# Nanobody mutations against an Amycolatopsis lipoyl-binding domain-containing protein

The target was a lipoyl-binding domain-containing protein from Amycolatopsis, or possibly one domain of it.

Target sequence: MESGIRVSVESAEPALAGTVVCVVRCLGGPVSVGDVFELATLEHDADAPIDLRVTSIQRYDHAVDSLEPPHTAKLELKGQGMSLLARARELRGSAGAGHAGFCRWSGS

Starting nanobody, numbered sequentially along the chain: QVQLQESGGGLVQPGGSLRLSCAASGTTSRIYGGGWYRQAPGKERELVASILRDGEAAYAESVEGRFTISRDNVKNTLYLQMNSLKPEDTAMYYCRDRQTGSWGQGTQVTVSS

All structures were models, and all effects on binding were computed from them rather than measured.

## 1. Glu56→Arg

The calculation favored Glu56→Arg in CDR2. The glutamate had formed a salt bridge with target Arg92 but lay near the like charge of Asp47. Arginine reversed this arrangement, pairing with Asp47, and also hydrogen-bonded to target Thr41 and packed against Leu39 and Arg92. The longer side chain's added contacts probably outweighed any repulsion from Arg92. Elsewhere, binder Gln99 gained contact with target Ala97. This design became the parent for subsequent mutations.

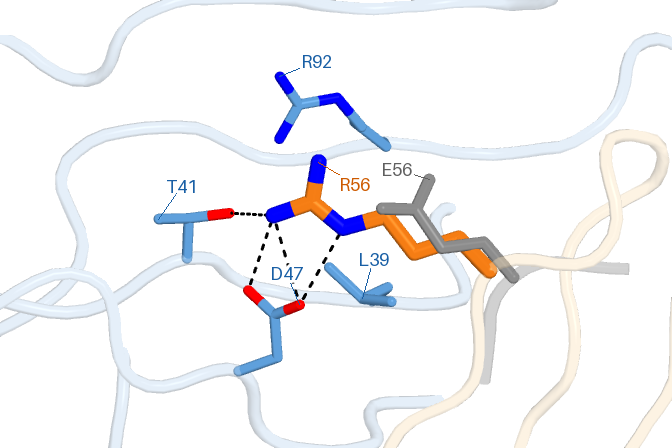
Glu56→Arg, with the old side chain in gray, the new one in orange, and target Leu39, Thr41, Asp47 and Arg92 in blue. In every panel, a dashed line is a polar contact in that particular model; the description keeps to bonds found in a majority of the models.

## 2. Arg98→Tyr

Arg98→Tyr in CDR3 was strongly disfavored. The arginine had packed against target Glu38 and Asp51 and formed salt bridges with both. Tyrosine cannot supply a positive charge to this acidic pair, which may explain why the variant could not be placed reliably on the target.

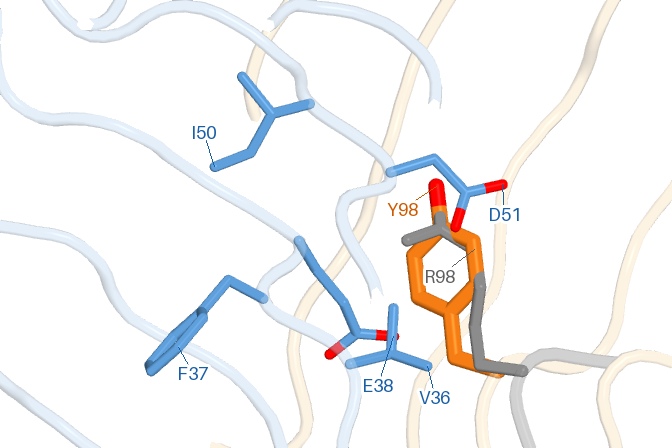
Arg98→Tyr, overlaid on the parent's pose, near target Glu38 and Asp51.

## 3. Leu52→Ala

Shortening a CDR2 side chain with Leu52→Ala was heavily disfavored by the calculation. Leucine had rested against target Glu38, Leu39, Arg92 and Gly93, whereas alanine only grazed Glu38. A salt bridge gained between binder Asp54 and target Arg92 apparently could not compensate for the lost packing.

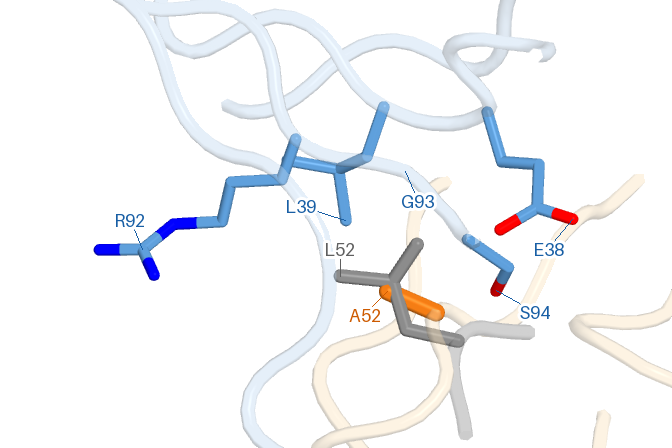
Leu52→Ala beside target Glu38, Leu39, Arg92 and Gly93.

## 4. Arg53→Thr

Arg53→Thr in CDR2 was neither favored nor disfavored. The arginine had made a salt bridge with target Glu2 and a backbone hydrogen bond to Ser94. Threonine kept only faint contact with Ser3 and Ser94, suggesting that the original interactions contributed little on balance. The parent was retained.

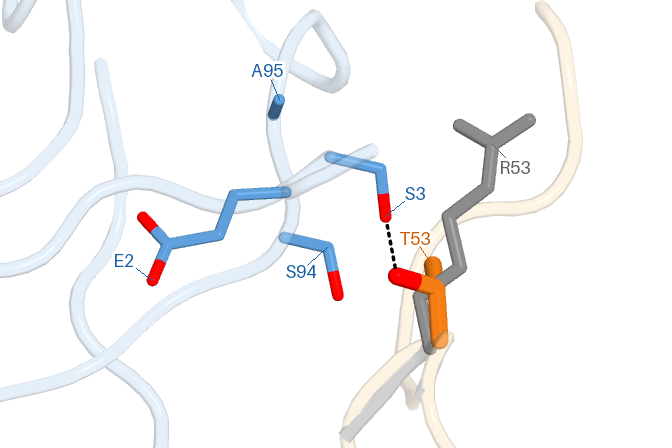
Arg53→Thr near target Glu2, Ser3 and Ser94.

## 5. Leu52→Phe

The calculation strongly disfavored Leu52→Phe. With an aromatic ring replacing the leucine that lay against target Glu38, Leu39, Arg92 and Gly93, no dependable binding pose emerged. Taken with the alanine result, this suggested a site that needs filling but has little room for a larger, more rigid group.

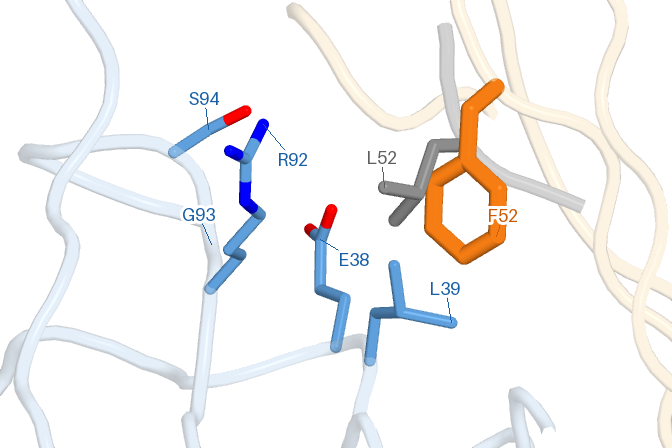
Leu52→Phe with target Glu38, Leu39, Arg92 and Gly93.

## 6. Ser29→Thr and Arg53→Leu

Together, Ser29→Thr in CDR1 and Arg53→Leu in CDR2 were favored. Neither residue at position 29 made persistent contact with the target. Leu53 gave up the salt bridge to target Glu2, kept the backbone hydrogen bond to Ser94 and added packing against that serine. This packing was a plausible source of the gain, but neither mutation was tested alone. Both were carried into the new parent.

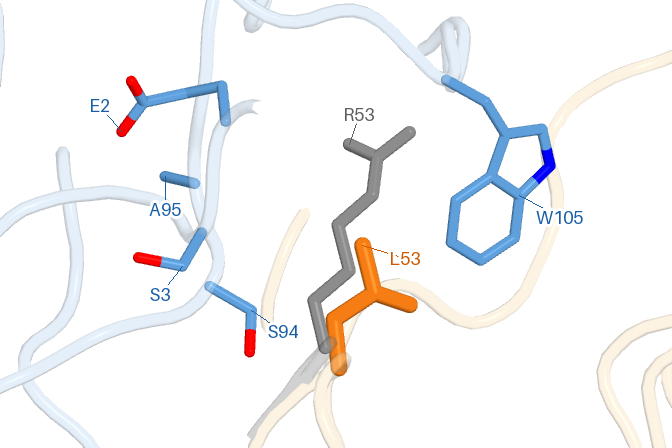
Arg53→Leu near target Glu2, Ser3, Ser94 and Ala95.

## 7. Thr28→Ile

Thr28→Ile in CDR1 left the prediction essentially unchanged. Neither side chain engaged the target consistently, so the added hydrophobic surface apparently had nothing to pack against. The mutation was not kept.

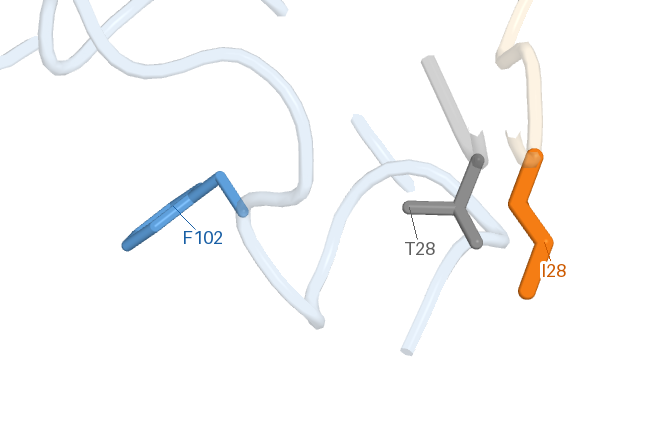
Thr28→Ile with target Phe102.

## 8. Ala58→Val

Ala58→Val in CDR2 was strongly disfavored by the calculation. The alanine's methyl group had nestled against target Leu39, Asp47, Ala48 and Pro49, and the valine variant had no reliable pose. Branching so close to the backbone probably crowded an already tight contact.

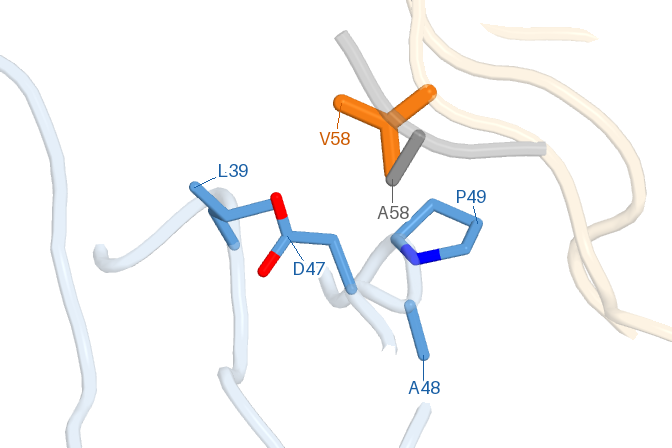
Ala58→Val against target Leu39, Asp47, Ala48 and Pro49.

## 9. Leu53→Trp

The calculation disfavored Leu53→Trp. Tryptophan preserved the packing and backbone hydrogen bond at target Ser94 and also reached Glu2, Ser3 and Gly4. The extra contact thus brought no predicted benefit, perhaps because this polar, probably flexible stretch near the target's N terminus offered a poor seat for a large ring.

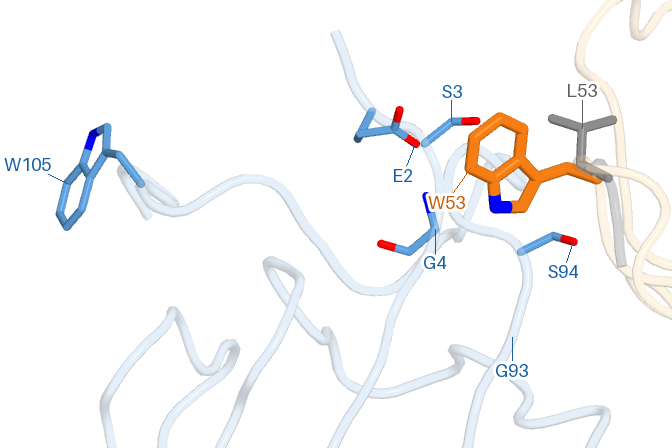
Leu53→Trp beside target Glu2, Ser3, Gly4 and Ser94.

## 10. Leu52→Phe

Leu52→Phe, now in the parent carrying Thr29 and Leu53, was again heavily disfavored. Leucine still packed against target Glu38, Leu39, Arg92 and Gly93, and phenylalanine once more left the pose unresolved. Changing the neighboring residue had evidently not made room for the ring.

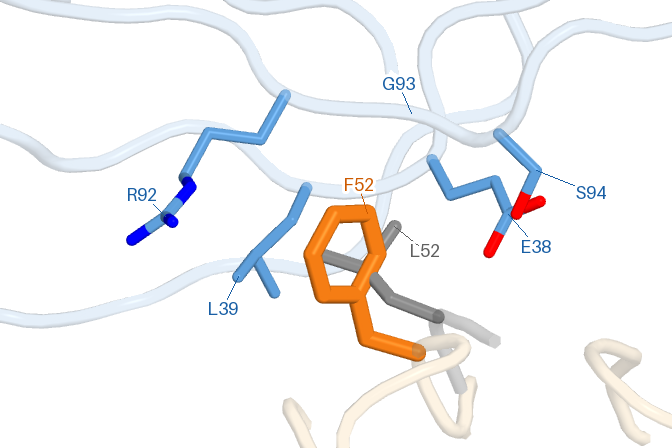
Leu52→Phe near target Glu38, Leu39, Arg92, Gly93 and Ser94.

## 11. Tyr32→Phe and Gln99→Leu

The combination of Tyr32→Phe in CDR1 and Gln99→Leu in CDR3 was disfavored. Tyr32 had brushed target Glu38, Ser94, Ala95 and Gly96, while phenylalanine brushed only Glu38. Position 99 exchanged a marginal contact with target Cys103 for packing on Ala97, and binder Tyr37 gained packing on target Gln80. Both mutations removed polar groups, but the contacts did not reveal which was responsible.

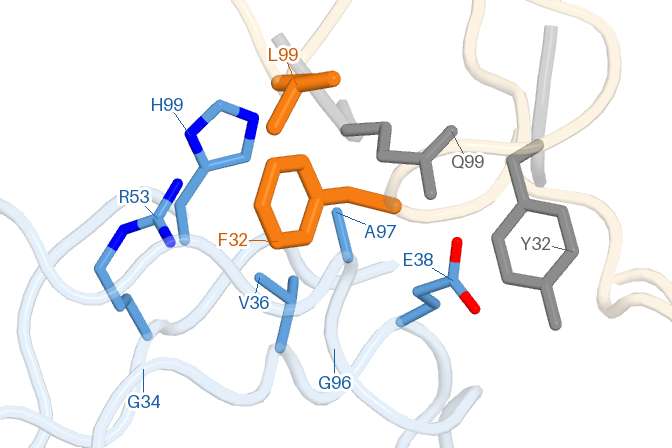
Tyr32→Phe and Gln99→Leu, with the parent overlaid on the new pose, near target Val36, Glu38, Gly96 and Ala97.

## 12. Tyr32→Leu and Ala58→Met

Pairing Tyr32→Leu with Ala58→Met was strongly disfavored, and the complex could not be modeled with confidence. Tyr32 had touched the target only lightly, whereas Ala58 had fitted closely against target Leu39, Asp47, Ala48 and Pro49. Crowding by methionine would be consistent with the valine result in step 8, although loss of the tyrosine could also have contributed.

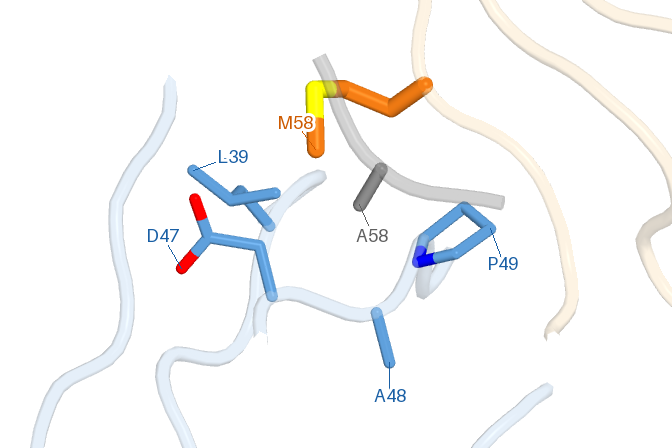
Ala58→Met with target Leu39, Asp47, Ala48 and Pro49.

## 13. Arg30→Asn

The calculation was indifferent to Arg30→Asn in CDR1. Neither residue held a stable contact with the target, and the positive charge appeared dispensable when replaced by a neutral polar group. The parent kept Arg30.

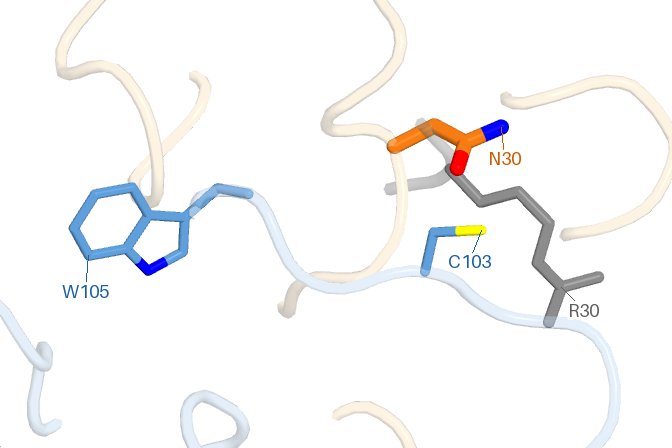
Arg30→Asn with target Cys103 and Trp105.

## 14. Gly33→Gln and Gly34→His

Gly33→Gln and Gly34→His, both in CDR1, had no clear net effect. Binder Gly33 had lightly touched target Glu38 and Ser94, and binder Gly34 had made a backbone hydrogen bond to Glu38. In a shifted pose, Gln33 made no lasting contact, His34 packed against target Glu38 and Asp51, and binder Arg98 lost its salt bridge to Asp51. Gains and losses may have canceled, and the pair was not adopted.

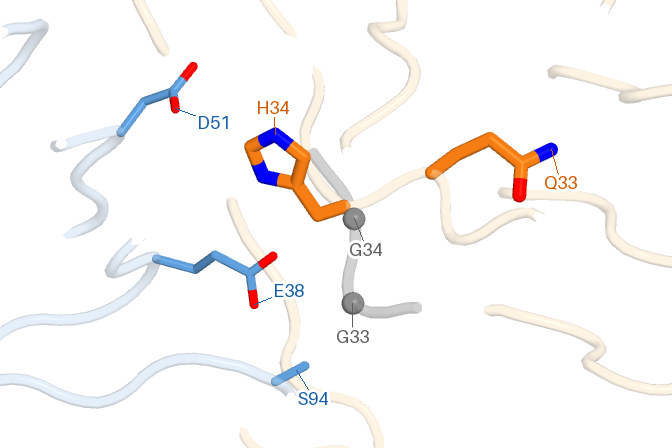
Gly33→Gln and Gly34→His near target Glu38, Asp51 and Ser94.

## 15. Arg30→Leu

Arg30→Leu was sharply disfavored by the calculation. The variant lacked a credible pose, although Arg30 had made no steady target contact and asparagine had been tolerated. The contacts did not explain this result. One possibility was that a hydrophobic residue here altered the conformation of CDR1.

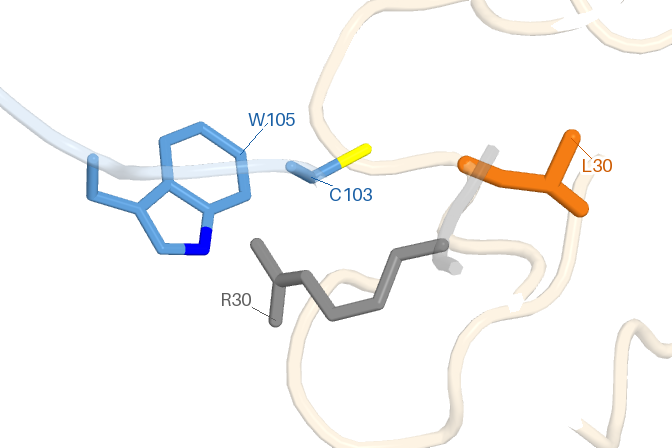
Arg30→Leu, overlaid on the parent's pose, with target Cys103 and Trp105.

## 16. Gly34→His

On its own, Gly34→His was effectively neutral. The backbone hydrogen bond to target Glu38 disappeared, and this time the histidine found no consistent partner. The pose shifted, and framework Arg45 of the binder lost its backbone hydrogen bond to target Gln80. Why these losses carried no evident cost was unclear. Glycine was retained.

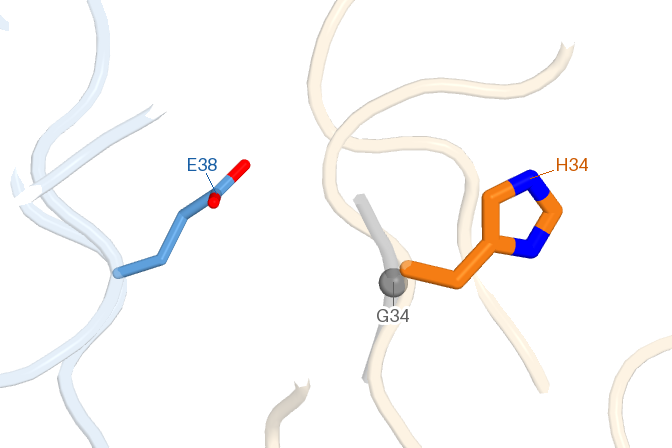
Gly34→His beside target Glu38.

## 17. Arg56→Val and Ala58→Val

The calculation strongly disfavored Arg56→Val combined with Ala58→Val, and no trustworthy pose was obtained. Val56 could not reproduce the arginine's salt bridge to target Asp47 or its hydrogen bond to Thr41, while Val58 added bulk where alanine had met target Leu39, Asp47, Ala48 and Pro49. Because Ala58→Val alone had a similar effect in step 8, the cost of removing Arg56 could not be determined.

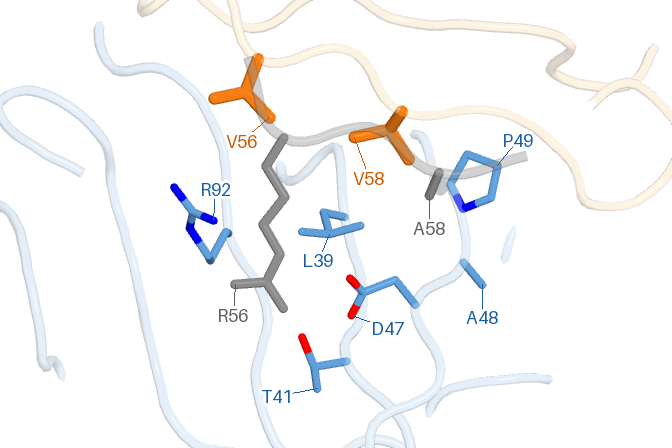
Arg56→Val and Ala58→Val with target Leu39, Thr41, Asp47, Pro49 and Arg92.

## 18. Ile31→Lys

Ile31→Lys in CDR1 was favored by the calculation. Isoleucine had only skimmed target Cys103, and lysine made similarly light contact with Ser94 and Ala95. The larger change was at neighboring binder Tyr32, which now hydrogen-bonded to the backbone of target Val36 and packed against Val36 and Glu38. The benefit was therefore probably indirect, with lysine allowing the loop to seat the tyrosine more closely. This design became the parent.

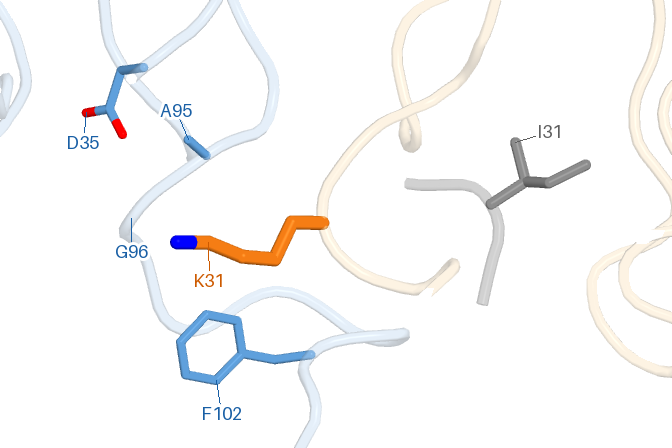
Ile31→Lys, with the previous parent overlaid on the new pose, near target Asp35, Ala95, Gly96 and Phe102.

## 19. Tyr32→Met

Tyr32→Met was heavily disfavored. The tyrosine had hydrogen-bonded to the backbone of target Val36 and packed against Val36, Glu38 and Ala95. Methionine, with neither ring nor hydroxyl, made no sustained contact. The pose moved, binder Gly33 and Gly34 lost their backbone hydrogen bonds to target Glu38, and binder Tyr37 lost its packing on target Asp51. Tyr32 thus appeared to anchor the adjoining stretch of CDR1 and was retained.

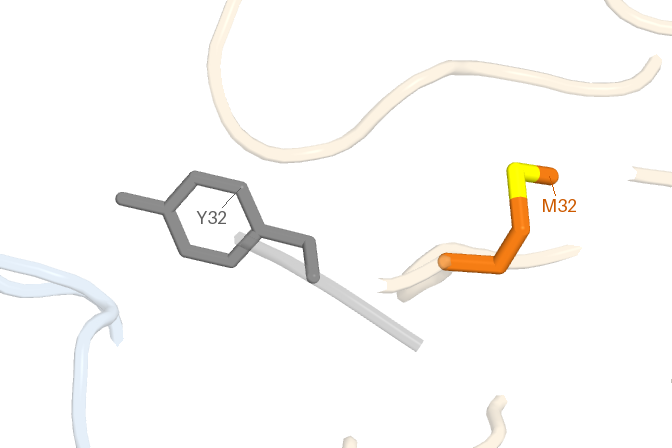
Tyr32→Met, with the parent overlaid on the new pose and no target residue close enough to be drawn.

## Final design and predicted preferences of the target

The best design was the parent established in step 18, carrying Ser29→Thr, Ile31→Lys, Arg53→Leu and Glu56→Arg. The calculation strongly favored it over the starting nanobody, and its interface was predicted with confidence.

Final sequence: QVQLQESGGGLVQPGGSLRLSCAASGTTTRKYGGGWYRQAPGKERELVASILLDGRAAYAESVEGRFTISRDNVKNTLYLQMNSLKPEDTAMYYCRDRQTGSWGQGTQVTVSS

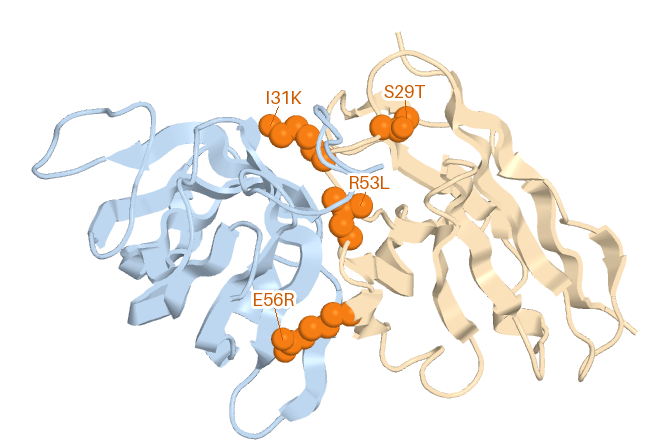
The final complex, with the target in pale blue, the binder in pale orange and the side chains that differ from the start as orange spheres.

The predictions favored positive charge opposite the target's acidic strand residues. Binder Arg56 paired with Asp47 and hydrogen-bonded to Thr41, while binder Arg98 bridged Glu38 and Asp51. Binder Arg96 also paired with Asp51, although it was never varied. Likewise untested were the contacts of binder Tyr37, Arg45, Leu47 and Ser50, which together engaged target Glu38, Pro49, Ile50, Asp51 and Gln80.

Around target Leu39, the predictions favored closely matched nonpolar side chains in CDR2: a medium-sized leucine at position 52 and a small alanine at 58. Leucine also suited binder position 53, against target Ser94, though it was favored only as part of a pair. In CDR1, the preferred arrangement was Lys31 beside Tyr32, whose ring and hydroxyl suited the target's surface and backbone at Val36. Binder Gly33 and Gly34 hydrogen-bonded to target Glu38 through their backbones, and replacing them brought no gain.

The binder changes to avoid, according to the predictions, were shrinking or enlarging Leu52, adding bulk at Ala58, placing tryptophan at 53, exchanging Arg98 for tyrosine, replacing the seated Tyr32 and introducing leucine at 30. Overall, they favored complementary charge and a precise fit over added hydrophobic bulk.